Scientist: The target is the DUF1653 domain-containing protein from Parabacteroides goldsteinii: MKHTKEQIEEIRNLLLERELADRVLSSTKTKGKYYLVLNVARDTLNPKGERSIIYIALFGNYDIWVMPEDVFYGSRKVDGINYPMFDYAIEDDEAMDAILSWYDYNKERNNLGDNDDNLKQSW

The starting nanobody, numbered sequentially along its chain, is: EVQLVESGGGLVQAGGSLRLSCAASGSTVSGRLVGWYRQAPGKQRVVVASIFRKGKLYYSNSVKGRFTISRDNAKNTVYLQMNSLKPEDTAVYYCWLVEDPPSSYWGQGTQVTVSS

Colleague: All structures and effects here come from computation, not from experiment.

Scientist: The first trial is Tyr58Leu + Pro102Ser. What happens?

Colleague: Tyr58, in CDR2, rests on the target's helical Asn13 and Leu16, while Pro102, in CDR3, grazes target Tyr73 and Tyr88. The pair is computed to be strongly unfavorable. No reliable binding arrangement emerges to show which change is responsible, and the starting nanobody remains the working design.

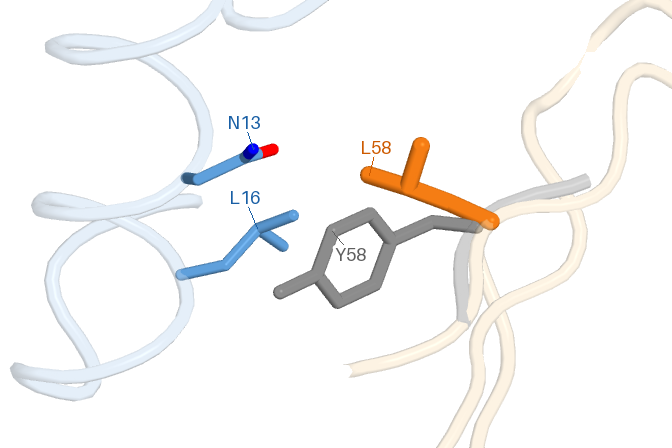
Tyr58Leu on the earlier pose, with the old side chain gray, the new one orange and target Asn13 and Leu16 blue. Dashes in these pictures mark polar contacts in a single prediction; the description keeps to bonds found in a majority of the models.

Scientist: What about Asp100Glu?

Colleague: Asp100, in CDR3, sits near the target's Asp87, another negative charge. The change is predicted to boost binding and joins the working design. Glu100 only brushes target Tyr88, so its longer chain probably helps by easing the repulsion.

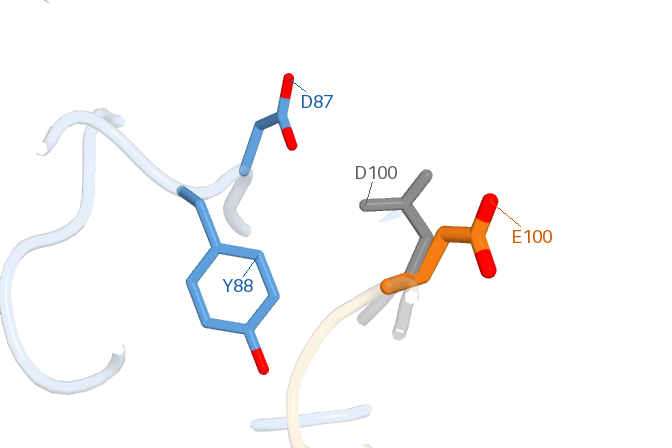
Asp100Glu beside target Asp87 and Tyr88.

Scientist: And Pro102Gly + Ser103Asn?

Colleague: Pro102 now leans on target Tyr73, and the backbone of Ser103 hydrogen-bonds to target Tyr88. Predicted binding is essentially unchanged, so neither change is kept. Both contacts fade, though the binder's Val98 meets target Asp22, perhaps compensating.

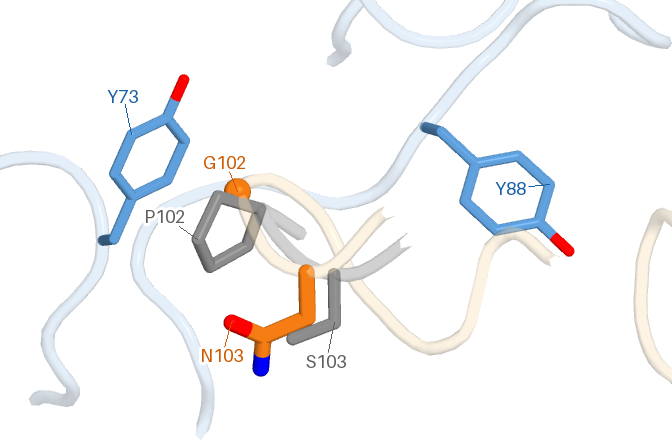
Pro102Gly + Ser103Asn near target Tyr73 and Tyr88.

Scientist: How does Glu99Leu + Pro102Leu fare?

Colleague: Glu99, in CDR3, skims target Tyr88, and Pro102 lies against target Tyr73. The combination is computed to be favorable, and both are carried forward. Leu99 stays peripheral, but Leu102 nestles among target Arg23, Val37, Ile53 and Phe72, with backbone hydrogen bonds to target Asp22 and Tyr73. Filling that largely hydrophobic pocket is the likely benefit, although neither change appears alone.

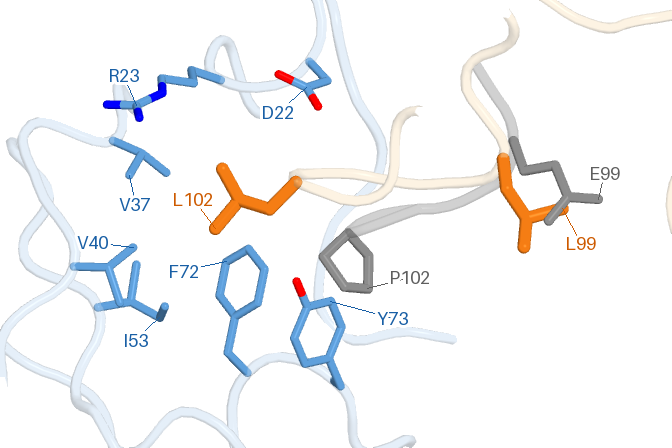
Glu99Leu + Pro102Leu with target Asp22, Arg23, Val37, Ile53, Phe72 and Tyr73.

Scientist: Next is Arg53Phe + Pro101Gly.

Colleague: Arg53, in CDR2, forms salt bridges with target Asp87 and Glu91 and hydrogen-bonds to target Tyr88. Pro101, in CDR3, fits against target Leu25, Phe72, Phe86, Asp87 and Tyr88. These changes are predicted to diminish binding and are dropped. Phe53 contacts target Asp22, Tyr88 and Ile90 but cannot pair with acids, while Gly101 gives up most of proline's packing. Either loss could matter.

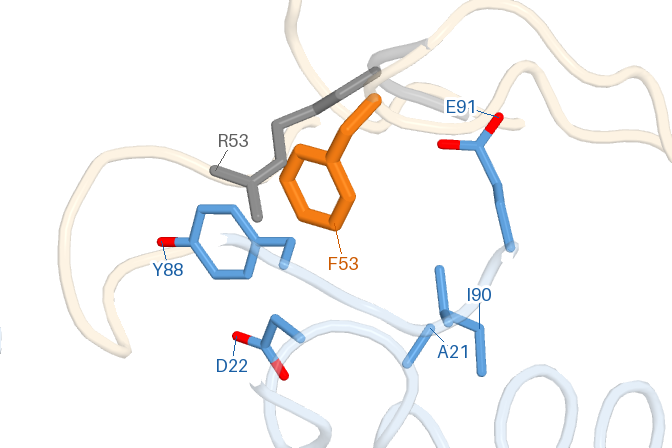
Arg53Phe near target Asp22, Tyr88, Ile90 and Glu91, with the old binder laid onto the new pose.

Scientist: What does Phe52Tyr + Pro101Ile do?

Colleague: Phe52, in CDR2, touches target Arg12, Ile90 and Glu91, and Pro101 occupies its mostly nonpolar patch. The result is computed to be highly unfavorable, so the working design stands. Tyr52 keeps the same partners, but Ile101 trades target Phe86 and Asp87 for Val37 and Tyr73. The binder's Leu33 and Arg53 also lose backbone-related bonds with target Tyr88, suggesting that proline helps set the interface's shape.

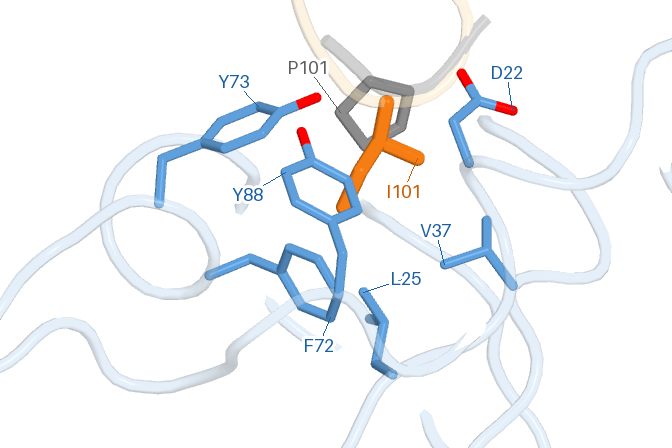
Pro101Ile among target Leu25, Val37, Phe72, Tyr73 and Tyr88, with the old binder laid onto the new pose.

Scientist: And Leu33His + Leu102Ser?

Colleague: Leu33, in CDR1, contacts target Tyr88 through packing and a backbone hydrogen bond, while Leu102 fills the pocket. This trial is predicted to diminish binding sharply and is set aside. The complex has no dependable pose, plausibly because two hydrophobic contacts turn polar at once.

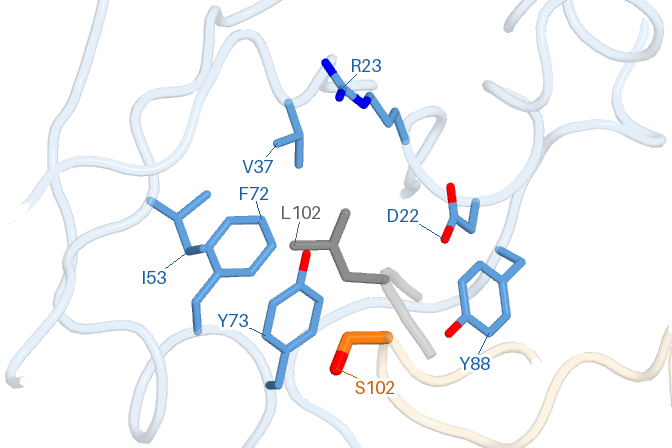
Leu102Ser near target Arg23, Val37, Ile53 and Phe72.

Scientist: What comes of Arg32Lys + Glu100Gly?

Colleague: Arg32, in CDR1, just reaches target Tyr88, and Glu100 lightly touches target Asp22, Tyr73 and Tyr88. Together the changes are predicted to boost binding greatly, and both enter the working design. The contacts don't explain it: Lys32 has no steady partner, Gly100 touches little, and the binder's Leu33 loses its hydrogen bond. Glycine may relax the loop or help by removing an acid near an acidic surface, but Lys32 could contribute too.

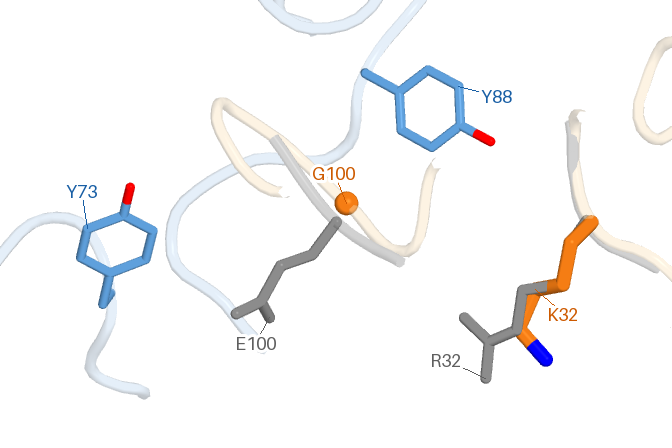
Arg32Lys + Glu100Gly near target Tyr73 and Tyr88.

Scientist: Then Leu33Thr + Lys56Arg?

Colleague: Leu33 still rests on target Tyr88. Lys56, in CDR2, pairs with target Glu9, close to the positive target Arg12. The computed effect is unfavorable, and neither is retained. Arg56 keeps the salt bridge and adds contacts with target Arg12 and Glu91, but Thr33 leaves target Tyr88, and the binder's Arg53 loses its bridge to Glu91. Those losses seem to outweigh the gains.

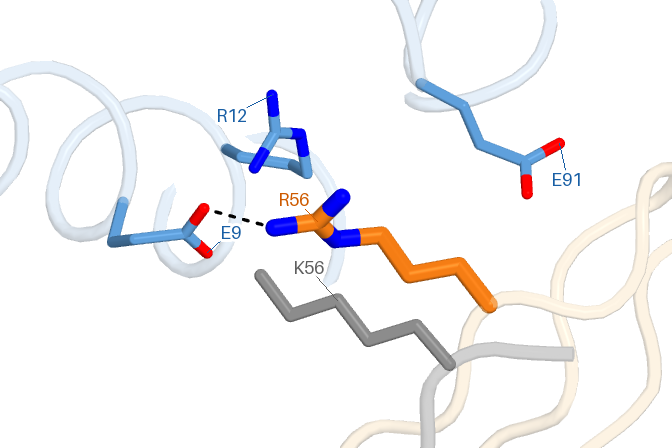
Lys56Arg with target Glu9, Arg12 and Glu91.

Scientist: How about Phe52Asn + Pro101Tyr?

Colleague: Phe52 sits against target Arg12, Ile90 and Glu91, and Pro101 against the patch around target Leu25 and Phe72. A steep drop in binding is predicted, so the pair is discarded. The pose is too uncertain to read, though asparagine offers less nonpolar surface and tyrosine may crowd proline's site.

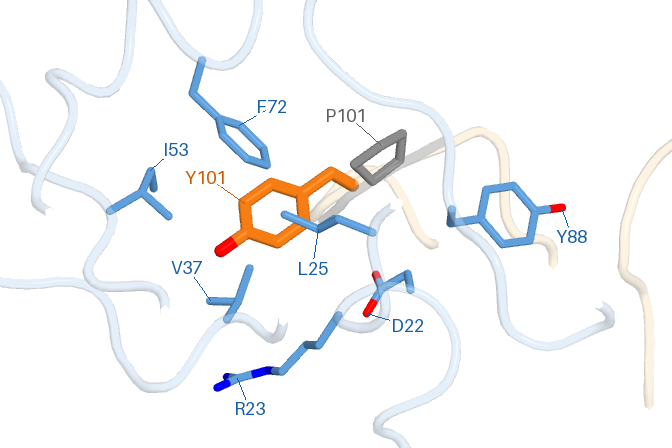
Pro101Tyr on the earlier pose, near target Leu25, Val37, Phe72 and Tyr88.

Scientist: What about Tyr58His + Gly100Tyr?

Colleague: Tyr58 covers target Asn13 and Leu16, while Gly100 grazes target Asp22 and Tyr88. This is computed to be very unfavorable and is not adopted. His58 keeps both partners, even hydrogen-bonding to Asn13, and Tyr100 adds little contact. The binder's Leu33 and Arg53 lose interactions with target Tyr88, so bulk at position 100 may disturb nearby loops.

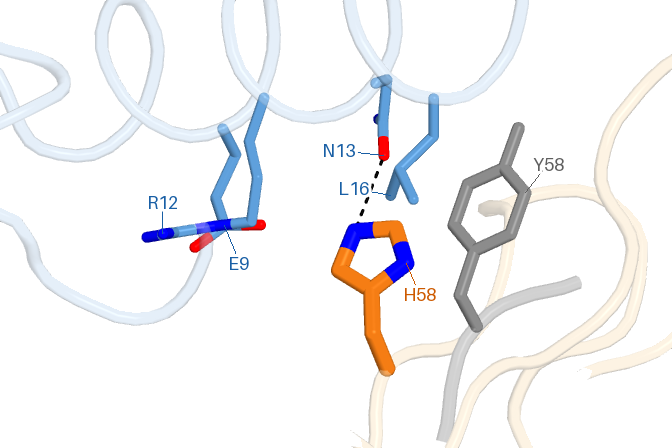
Tyr58His beside target Glu9, Arg12, Asn13 and Leu16.

Scientist: And Ser50Arg + Phe52Leu?

Colleague: Ser50, in CDR2, lightly contacts target Leu16, and Phe52 spans target Arg12, Ile90 and Glu91. The pair is predicted to diminish binding severely, leaving the working design as it is. No trustworthy pose results. Arginine may be too large and charged beside target Leu16, or leucine may substitute poorly for the ring.

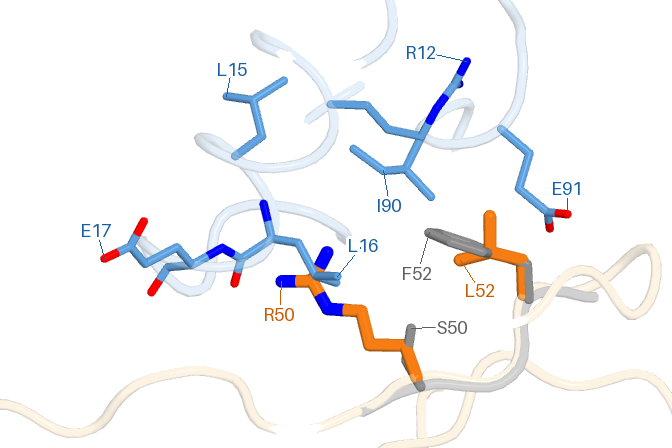
Ser50Arg + Phe52Leu on the earlier pose, near target Arg12, Leu16, Ile90 and Glu91.

Scientist: What happens with Tyr58Ser + Gly100Leu?

Colleague: Tyr58 lies on target Asn13 and Leu16, and Gly100 is at the edge of target Asp22 and Tyr88. The outcome is computed to be strongly unfavorable, and neither stays. Ser58 hardly reaches the helix, the binder's Val47 also loses target Leu16, and Leu100 finds no new partner. Thinner coverage of the helix is one likely cost.

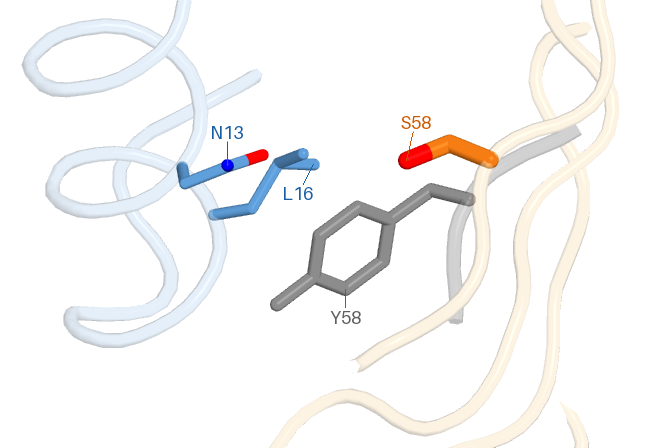
Tyr58Ser beside target Asn13 and Leu16.

Scientist: And Tyr58Gln + Leu102Ser?

Colleague: Tyr58 meets the same helix, while Leu102 packs against target Arg23, Val37, Ile53, Phe72 and Tyr73. The changes are predicted to diminish binding and are left out. Gln58 only skims the helix. Ser102 preserves the backbone hydrogen bonds but packs only against target Phe72, suggesting that those bonds cannot replace side-chain packing.

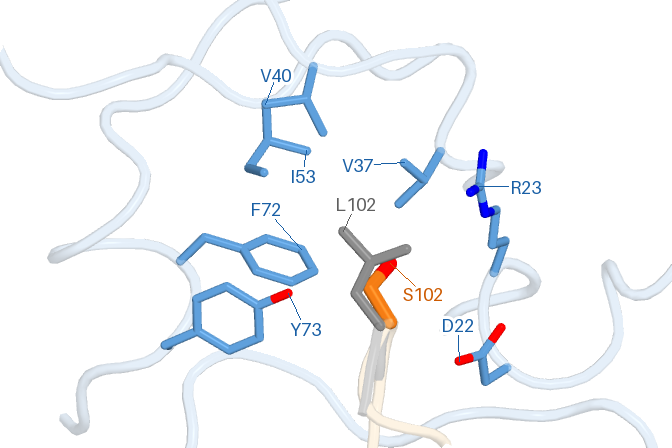
Leu102Ser with target Asp22, Arg23, Val37, Ile53, Phe72 and Tyr73.

Scientist: How does Tyr58Pro + Leu102Ile turn out?

Colleague: These again replace the ring on target Asn13 and Leu16 and the leucine in the pocket. The computed effect is heavily unfavorable, so the working design holds. Without a credible pose the cause is open: proline could distort the binder's strand, or isoleucine's branching could fit the pocket poorly.

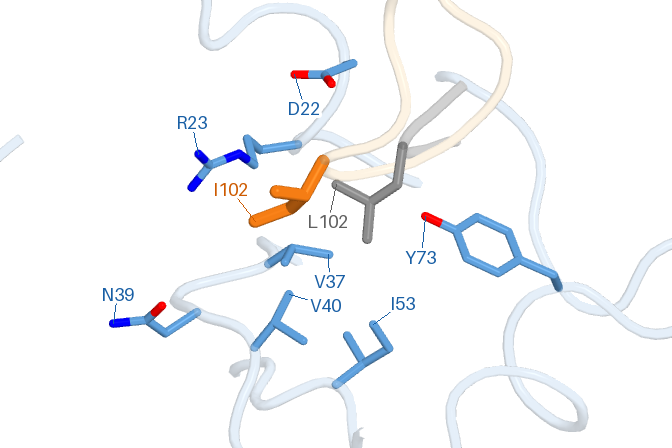
Leu102Ile near target Arg23, Val37, Val40, Ile53 and Tyr73.

Scientist: What about Arg53Lys + Leu102Tyr?

Colleague: Arg53 bridges target Asp87 and Glu91, and Leu102 sits in the pocket beside target Phe72. This trial is predicted to diminish binding and is not kept. Lys53 loses both salt bridges despite its positive charge, probably lacking arginine's reach and forked tip. Tyr102 extends to target Val40, but the binder's Pro101 loses target Leu25 and Phe72, perhaps displaced by the larger neighbor.

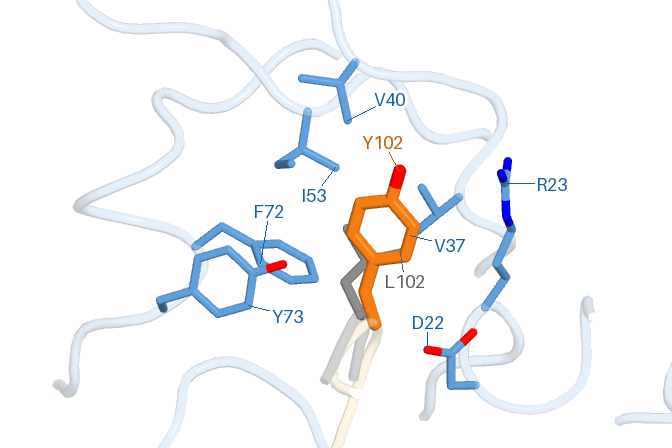
Leu102Tyr among target Arg23, Val37, Val40, Ile53, Phe72 and Tyr73.

Scientist: Which design is best overall?

Colleague: The one carrying Arg32Lys + Glu99Leu + Asp100Gly + Pro102Leu relative to the start. It is predicted to bind far better, with a confidently modelled interface. Its sequence is: EVQLVESGGGLVQAGGSLRLSCAASGSTVSGKLVGWYRQAPGKQRVVVASIFRKGKLYYSNSVKGRFTISRDNAKNTVYLQMNSLKPEDTAVYYCWLVLGPLSSYWGQGTQVTVSS

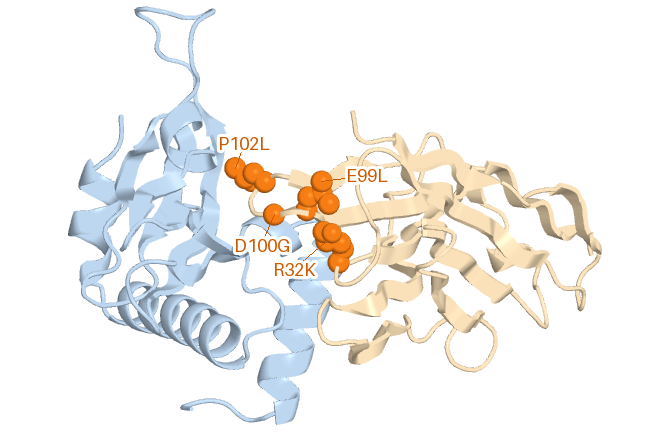
The final complex, with the target pale blue, the binder pale orange and the changed side chains as orange spheres.

Scientist: So what does this target want from a binder?

Colleague: In CDR3, the predictions favor a small, uncharged residue at 100, a compact proline at 101 against target Leu25, Phe72 and Tyr88, and leucine at 102 in the pocket by target Val37 and Ile53. In CDR2, they favor Arg53 for target Asp87 and Glu91, Lys56 for target Glu9, and the rings of Phe52 and Tyr58 against the target's Arg12 to Leu16 stretch. The binder's Leu33 supplies nonpolar contact with target Tyr88. Framework Tyr37, Arg45, Val47 and Trp106 hold the target's Leu16 to Glu19 region, though none is varied.

The predictions argue against acid or bulk at 100, polar replacements at 33 or 102, and swapping out Phe52, Arg53, Tyr58 or Pro101. Since nearly all changes come in pairs, most of these preferences remain inferences.